# Side-chain changes in an antibody Fv modelled against a sulfur carrier protein

The target was the molybdopterin synthase sulfur carrier subunit from Candidatus Schekmanbacteria.

Target sequence: MKVQVHLFANLVKYAPEGRNPFSVKLKPGACVKDLIRHLGIPPEQGKIILVNGRHSNEDTALSEGDEVVFMTLVEGG

Starting Fv, with heavy and light chains each numbered sequentially: VH: EVQLQQSGPELVKPGASVKISCKASGYDFEKVDMNWVKQSHGKNLEWIGLINPKNGNTRYNQKFKGKATLTVDKSSRTAYMELLSLTSEDSAVYYCARINTYLLVMDVWGAGTTVTVSS VL: DIQMTQTTSSLSASLGDRVTISCRASQDIKFRFHWYQQKPDGTVNLLIFYILQLQSGVPSRFSGSGSGTDYSLTISNLEQEDIATYFCQQNYDDVYTFGGGTKLEIK

A model of the two together, with the target as the first chain:
Amino acid sequence: MKVQVHLFANLVKYAPEGRNPFSVKLKPGACVKDLIRHLGIPPEQGKIILVNGRHSNEDTALSEGDEVVFMTLVEGG
Amino acid sequence: EVQLQQSGPELVKPGASVKISCKASGYDFEKVDMNWVKQSHGKNLEWIGLINPKNGNTRYNQKFKGKATLTVDKSSRTAYMELLSLTSEDSAVYYCARINTYLLVMDVWGAGTTVTVSS
Amino acid sequence: DIQMTQTTSSLSASLGDRVTISCRASQDIKFRFHWYQQKPDGTVNLLIFYILQLQSGVPSRFSGSGSGTDYSLTISNLEQEDIATYFCQQNYDDVYTFGGGTKLEIK
């Protein structure tokens, strides 16, 4: 399945080849934590997770065509 | 160059209806919900509702149910709002604003359409 | 409905000043808090989304902060182009609501 990923703030550095937004191909049944691992984002990195605009967590299941957003909680942009 | 072009000002009599338009360009119209917002006398902003252009599904602020009807024409990439049974309380500037589907924020707004209801 | 309250309806400041505009939600809105700028000509722009994320093209002198029910917008080094009305907005609930606006004027 393919998902669209948008990174903001300090997480932009994890965008593959500097492309943002970008698509990621995942195995069927994958969840957000599988995507985080695929991107190399440290699990201790504080972040807001949105899936299709809804506040989500690492255990949220992903589907074909989902739009996933990761943002840091860093102030001052 | 995402743009929302709204129809011109309307002067209407009480009890009539009016239909105003919002033509979209520079993005995939069907992928992004269209919102409508009322601004009374340059003051309060009130969210009227939204429409999904792909399937025509709507969500309304309960205050505006029966007052406003939202529709789209996919082929012209145009959203419409019809206001019914106009009173002086409906005199306002009405904005369309697209919602960003992955953030659910109104990231592009039209210039507004002034509706004036006068006897 | 969630009420968004901006207790300051207008504010006067001098060029170069640091200005803070406050907004309070009637309940916790879990980061679903945004700022819009309305210029004197009526043009509305998204300014800040999800408390602190700057929209593309917004100068870095704008910043946002807050959590839970209490939020603020700060403009450092105020410029003439910052004359506008600033509205907060929540999208946590099914009915989106805006604050009453804070009109910023230059002395």

All structures and outcomes described here were predicted by computation, and none was tested experimentally.

1. Changing heavy Asn100 to Leu and light Gln53 to Ile improved predicted affinity over the starting design. Light Gln53 had rested against target Met71 and hydrogen-bonded to the backbone of target Thr72. Isoleucine gave up that bond but reached both Phe8 and Met71 of the target, a nonpolar pair that plausibly suited it better. Heavy position 100 made no stable contact in either form, although the adjacent heavy Thr101 gained a backbone hydrogen bond with target Gly53. Either change could have been responsible, and the variant became the incumbent, the design on which further changes were made.

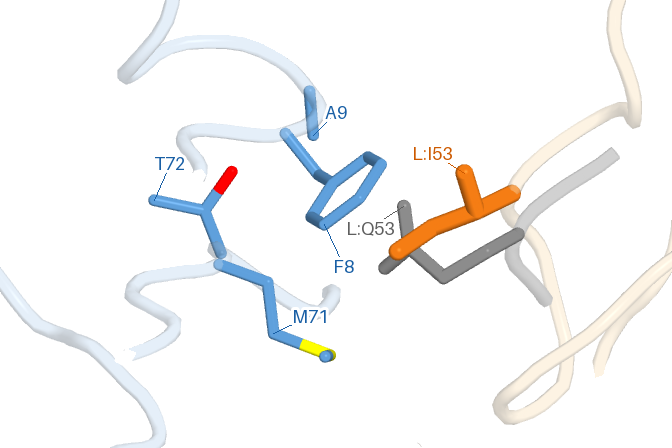
Light Gln53 to Ile beside target Phe8, Met71 and Thr72, with the old side chain gray, the new one orange and target residues blue. Here and below, any dashes link polar atoms that lie close in one sampled model; the discussion ignores those that don't recur across predictions.

2. The variant with heavy Tyr102 to Ser and light Phe49 to Val was predicted to bind far less avidly than the incumbent. Heavy Tyr102 had covered target His6, Glu67 and Val69, while light Phe49 had met target Phe8. No reliable pose emerged, so the cost of removing two aromatic rings from these strand residues could only be inferred. Neither change was kept.

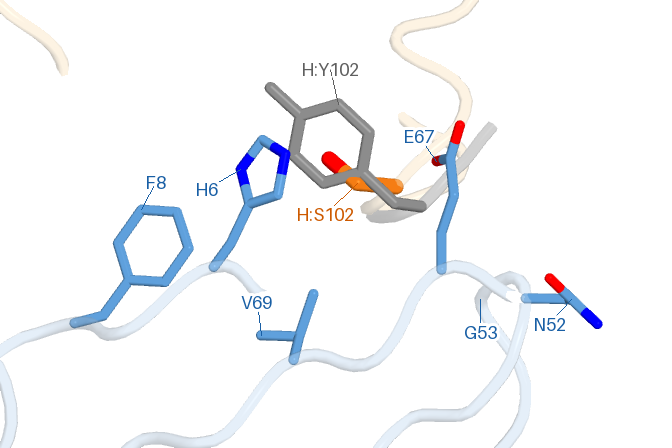
Heavy Tyr102 to Ser, with target His6, Glu67 and Val69.

3. Following the changes of heavy Leu103 to Asp and light Tyr50 to Phe, the binder was expected to bind much less tightly, and the incumbent stood. Heavy Leu103 had lain against target Phe8 and Val69, and light Tyr50 against target Leu50 and Met71. The variant could not be placed with confidence. Burying a carboxylate against nonpolar side chains is generally costly, which made the aspartate a likely cause, though the tyrosine hydroxyl was lost at the same time.

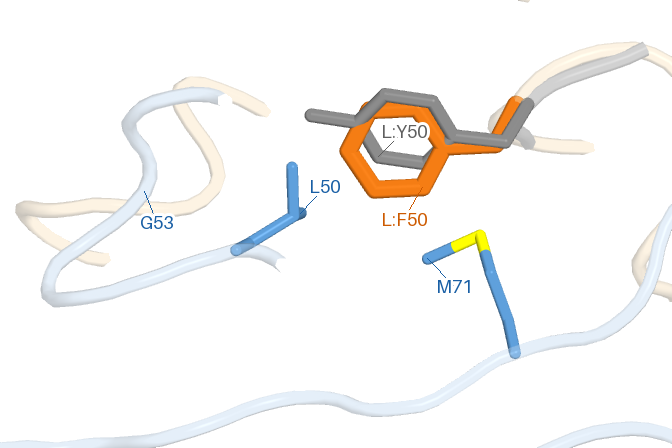
Light Tyr50 to Phe, overlaid on the incumbent's pose near target Leu50 and Met71.

4. Computationally, the binder carrying heavy Tyr102 to Ser and light Leu52 to Met bound unfavorably compared with the incumbent and was set aside. The serine touched target Glu67, and its backbone hydrogen-bonded to target Gly53 and Glu67, but it did not reach target His6 or Val69. Light Met52 preserved the leucine's contacts with target Leu73 and Val74. The new hydrogen bonds apparently did not compensate for the surface that the ring had covered.

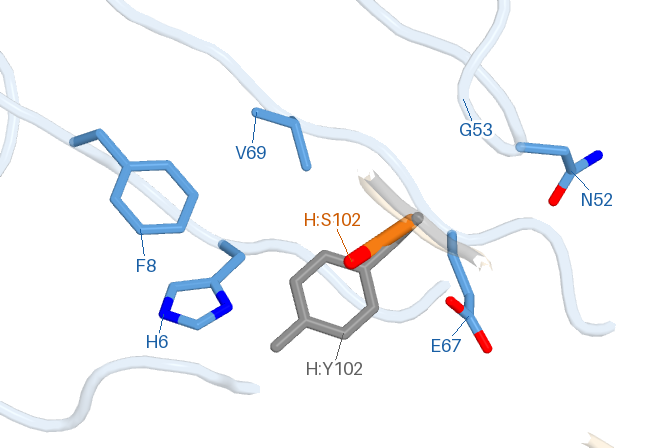
Heavy Tyr102 to Ser among target His6, Gly53, Glu67 and Val69.

5. Heavy Thr101 to Tyr, heavy Tyr102 to Leu and light Tyr50 to Ile were modelled together and appeared to impair binding severely. The changes replaced the tyrosines that covered target His6, Glu67, Val69, Leu50 and Met71, and added bulk where the heavy backbone bonded to target Gly53. Without a dependable pose, the structural cause remained unclear. All three were discarded.

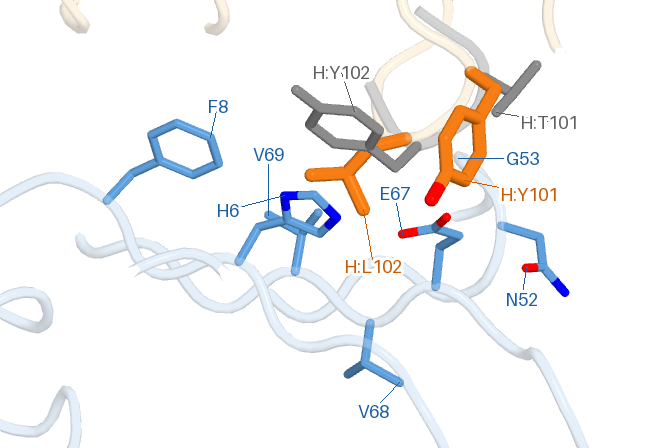
Heavy Thr101 to Tyr and Tyr102 to Leu, superimposed on the incumbent's pose near target His6, Gly53, Glu67 and Val69.

6. Heavy Leu104 to Val and light Phe49 to Tyr, when placed in the incumbent, seemed strongly unfavorable to predicted binding and were not kept. The valine still met target Gly53, and the tyrosine still met target Phe8. Light Arg32 lost its hydrogen bond to the target Gly53 backbone and settled against target His55. These modest shifts did not explain so large a loss.

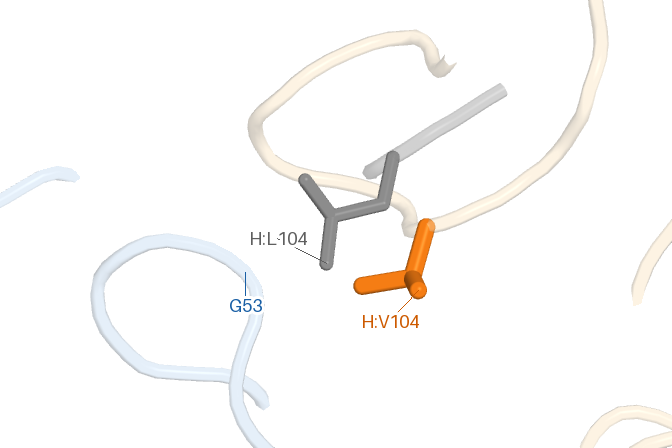
Heavy Leu104 to Val beside target Gly53.

7. With heavy Thr101 to His and light Lys30 to Glu, predicted affinity improved over the incumbent. The histidine retained the backbone hydrogen bond with target Gly53 and added contact with target Glu67. Light Glu30 grazed target His55, whereas the lysine had made no lasting contact. Each change brought a histidine and a carboxylate near one another, a potentially favorable pairing, but their contributions could not be separated. Both were carried forward.

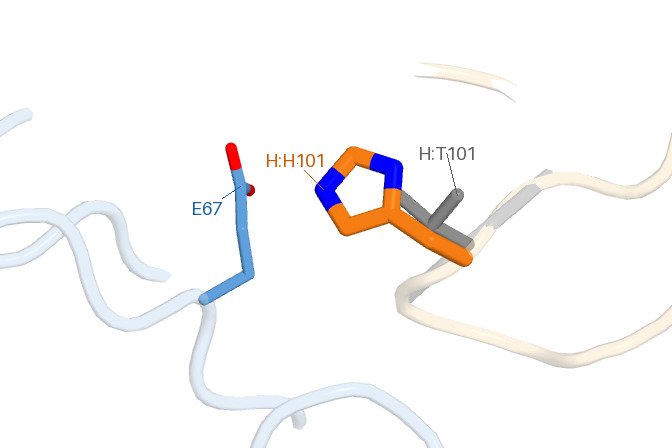
Heavy Thr101 to His beside target Glu67.

8. The variant combining heavy Leu103 to Phe, light Phe49 to Trp and light Leu52 to Pro was predicted to bind far less avidly than the incumbent, which was retained. The first two changes enlarged side chains that already touched target Phe8 and may have crowded it. Proline could also have distorted the light loop where leucine had brushed target Thr72, Leu73 and Val74. No trustworthy pose was available to support either explanation.

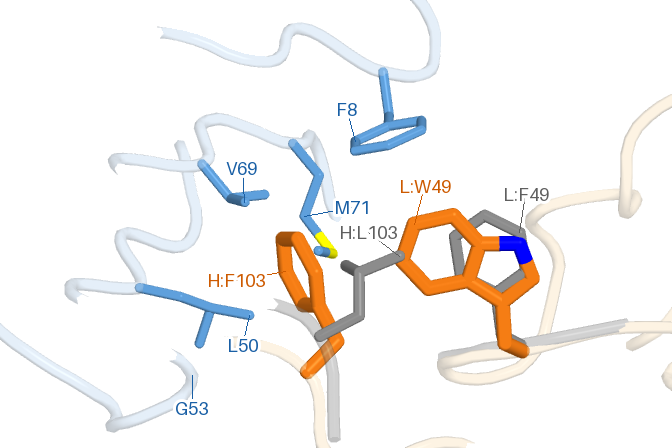
Heavy Leu103 to Phe and light Phe49 to Trp, overlaid on the incumbent's pose around target Phe8, Val69 and Met71.

9. After heavy Val32 to His, light Leu52 to Thr and light Asp93 to Thr, the binder was expected to bind more tightly, and it became the incumbent. Light Leu52 had only skimmed target Thr72, Leu73 and Val74, whereas the shorter, branched threonine sat against Val74, perhaps fitting this loop better. The other two positions had no persistent target contact before or after, although indirect effects could not be excluded.

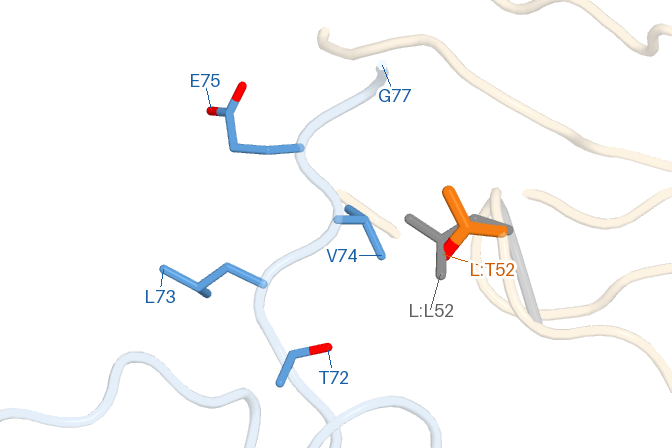
Light Leu52 to Thr alongside target Thr72, Leu73 and Val74.

10. In the computation, the binder carrying heavy Tyr102 to Gly and light Glu30 to Gln bound very unfavorably compared with the incumbent and was dropped. Like serine before it, glycine made backbone hydrogen bonds to target Gly53 and Glu67 while leaving target His6 and Val69 without the ring. Light Gln30 also lost the glancing contact with target His55. The missing ring seemed the likelier cause.

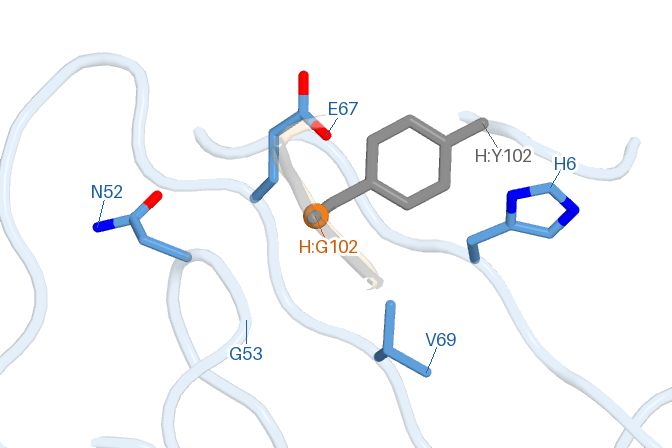
Heavy Tyr102 to Gly, with target His6, Gly53, Glu67 and Val69.

11. The next changes modelled were heavy Leu100 to Asp and light Arg32 to Phe, which appeared to impair binding greatly. Phenylalanine could not donate the hydrogen bond that arginine had made to the target Gly53 backbone. Heavy Leu100 had no regular target contact, so a charge there may instead have disturbed the binder's own loop. The pose was uncertain, and neither change was adopted.

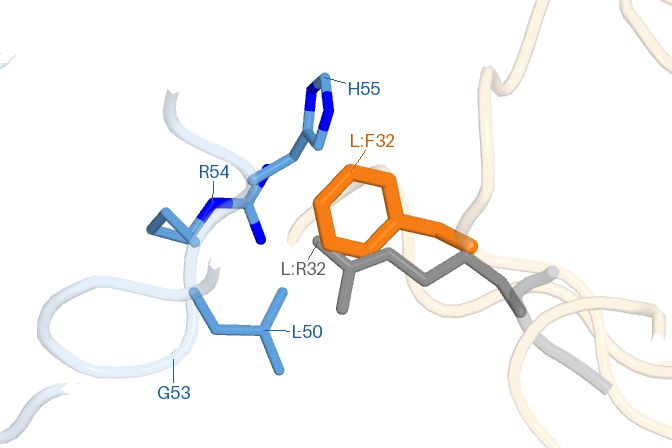
Light Arg32 to Phe near target Gly53, Arg54 and His55.

12. Heavy Glu30 to Thr, heavy Asn55 to Ser and heavy Leu104 to Asn together seemed largely inconsequential for predicted binding, and the incumbent remained. The first two positions made no stable target contact in either design, and asparagine met target Gly53 as leucine had. Light Arg32 again lost its hydrogen bond to that residue, this time without evident cost. The bond therefore appeared dispensable, and heavy position 104 seemed able to accept a polar side chain of similar size.

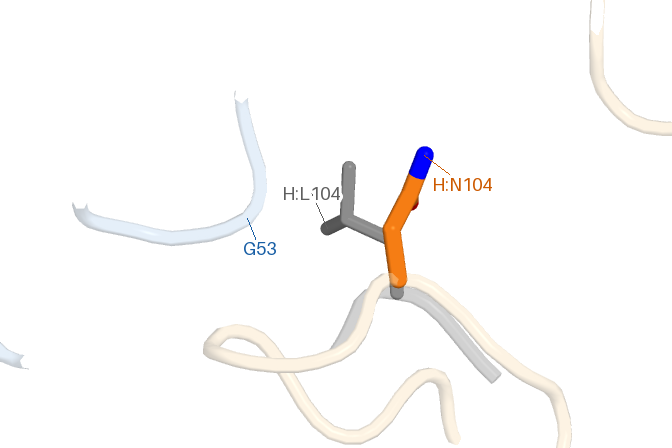
Heavy Leu104 to Asn beside target Gly53.

13. With heavy His101 to Thr, heavy Leu104 to Gly and light Ile53 to Asn, predicted affinity diminished sharply, and the variant was not pursued. Heavy position 101, by then only lightly touching target Asn52 and Gly53, did so with either residue. Glycine lost the contact with target Gly53. Light Asn53 kept target Met71 but traded target Phe8 for a hydrogen bond to the target Thr72 backbone, resembling the original glutamine. Light Phe31 also parted from target Leu50, so the decline probably reflected lost packing at several sites.

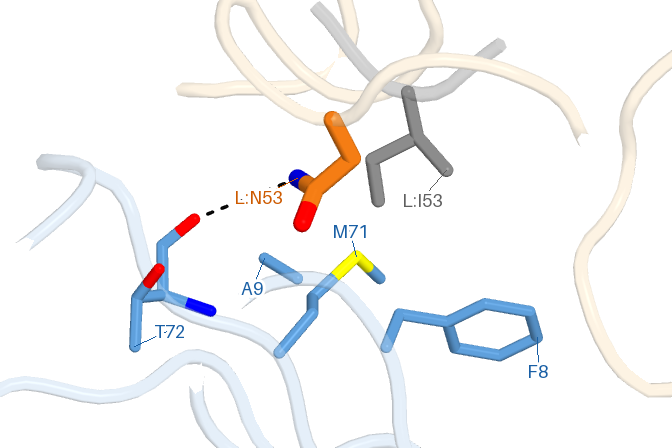
Light Ile53 to Asn, with target Phe8, Met71 and Thr72.

14. The variant with heavy Tyr102 to Gln, heavy Leu104 to Ser and light Phe31 to Asn was predicted to bind much less avidly than the incumbent. Light Phe31 had spanned target Ile48, Leu50 and His55, while the two heavy residues had covered target His6, Glu67, Val69 and Gly53. Three smaller, polar side chains presumably buried less of this surface. No convincing pose was found, and the changes were discarded.

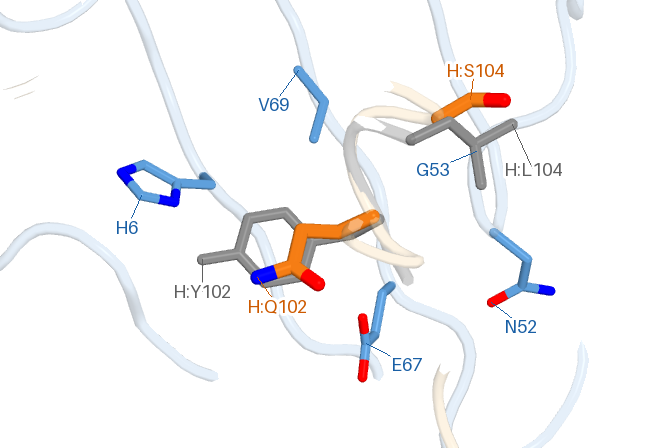
Heavy Tyr102 to Gln and Leu104 to Ser near target His6, Gly53, Glu67 and Val69.

15. Following heavy His101 to Thr, heavy Leu103 to Phe and light Phe49 to Trp, the binder was expected to bind far less tightly, leaving the incumbent in place. As in variant 8, two residues touching target Phe8 were enlarged and the pose became unreliable. Because the proline was absent and heavy Thr101 had been tolerated earlier, crowding became a more plausible explanation, though neither enlargement was tested alone.

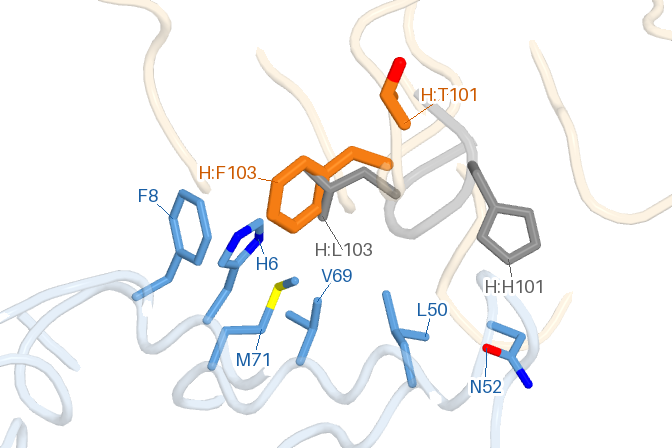
Heavy Leu103 to Phe and His101 to Thr, with target Phe8, Asn52 and Val69.

16. Computationally, the binder carrying heavy Tyr102 to Met, light Phe49 to Ile and light Ile53 to Pro bound very unfavorably compared with the incumbent and was set aside. The original residues had covered target His6, Phe8, Glu67, Val69 and Met71, and the variant had no well-defined placement. All three replacements were nonpolar, suggesting that hydrophobicity was insufficient without suitable side-chain shape and backbone geometry.

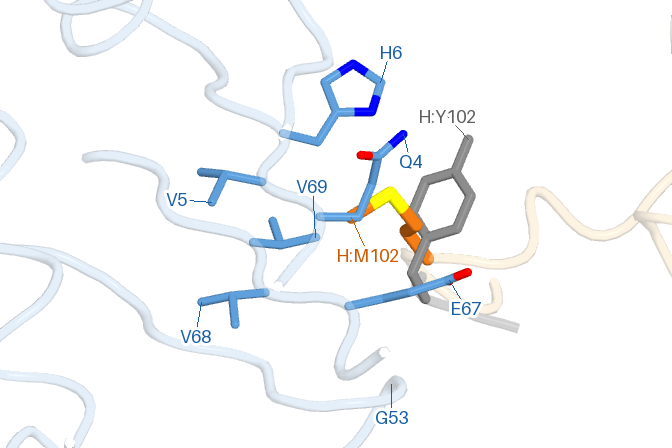
Heavy Tyr102 to Met among target His6, Glu67 and Val69.

17. Light Phe31 to Leu and light Tyr50 to Phe, modelled together, appeared to impair binding and were not adopted. The leucine kept target Ile48 but no longer reached target Leu50 or His55. Light Phe50 met target Leu50 and Met71 as tyrosine had. The contacts pointed to the shorter reach at light position 31, although the missing hydroxyl may also have mattered.

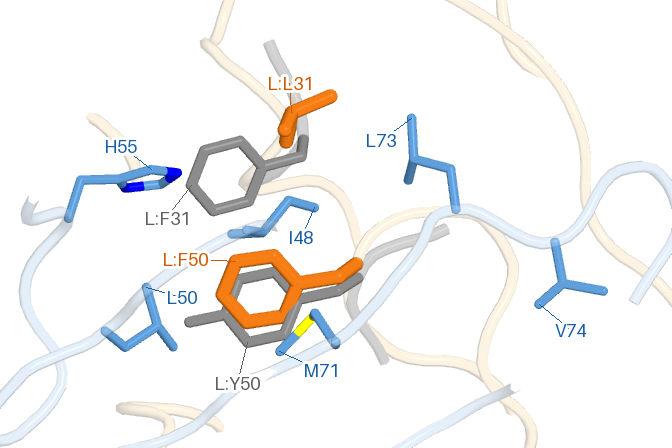
Light Phe31 to Leu and Tyr50 to Phe, with target Ile48, Leu50, His55 and Met71.

The best design overall was variant 9, which had a confidently modelled interface and was predicted to bind far better than the starting Fv. Its heavy chain carried Val32 to His, Asn100 to Leu and Thr101 to His, and its light chain carried Lys30 to Glu, Leu52 to Thr, Gln53 to Ile and Asp93 to Thr.

Final sequence: VH: EVQLQQSGPELVKPGASVKISCKASGYDFEKHDMNWVKQSHGKNLEWIGLINPKNGNTRYNQKFKGKATLTVDKSSRTAYMELLSLTSEDSAVYYCARILHYLLVMDVWGAGTTVTVSS VL: DIQMTQTTSSLSASLGDRVTISCRASQDIEFRFHWYQQKPDGTVNLLIFYITILQSGVPSRFSGSGSGTDYSLTISNLEQEDIATYFCQQNYTDVYTFGGGTKLEIK

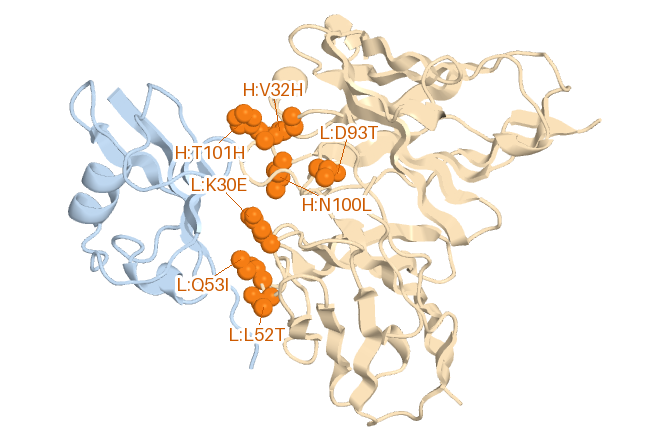
The whole final complex, with the target pale blue, the binder pale orange and side chains that differ from the start as orange spheres.

The predictions favored a binder that covered the target's largely nonpolar strand surface with closely fitted side chains, although every preference was inferred from combined changes. Aromatic rings were favored at heavy position 102 (tyrosine over target His6, Glu67 and Val69), light 31 (phenylalanine over target Ile48, Leu50 and His55) and light 50 (tyrosine over target Leu50 and Met71). Target Phe8 was best enclosed by heavy Leu103, light Phe49 and light Ile53. In the target's loops, Val74 suited a compact threonine at light position 52, and Gly53 accepted leucine or asparagine at heavy 104, with or without the hydrogen bond from light Arg32. The predictions disfavored trading rings for backbone hydrogen bonds, placing charge, polarity or extra bulk around target Phe8, and introducing proline at light positions 52 or 53.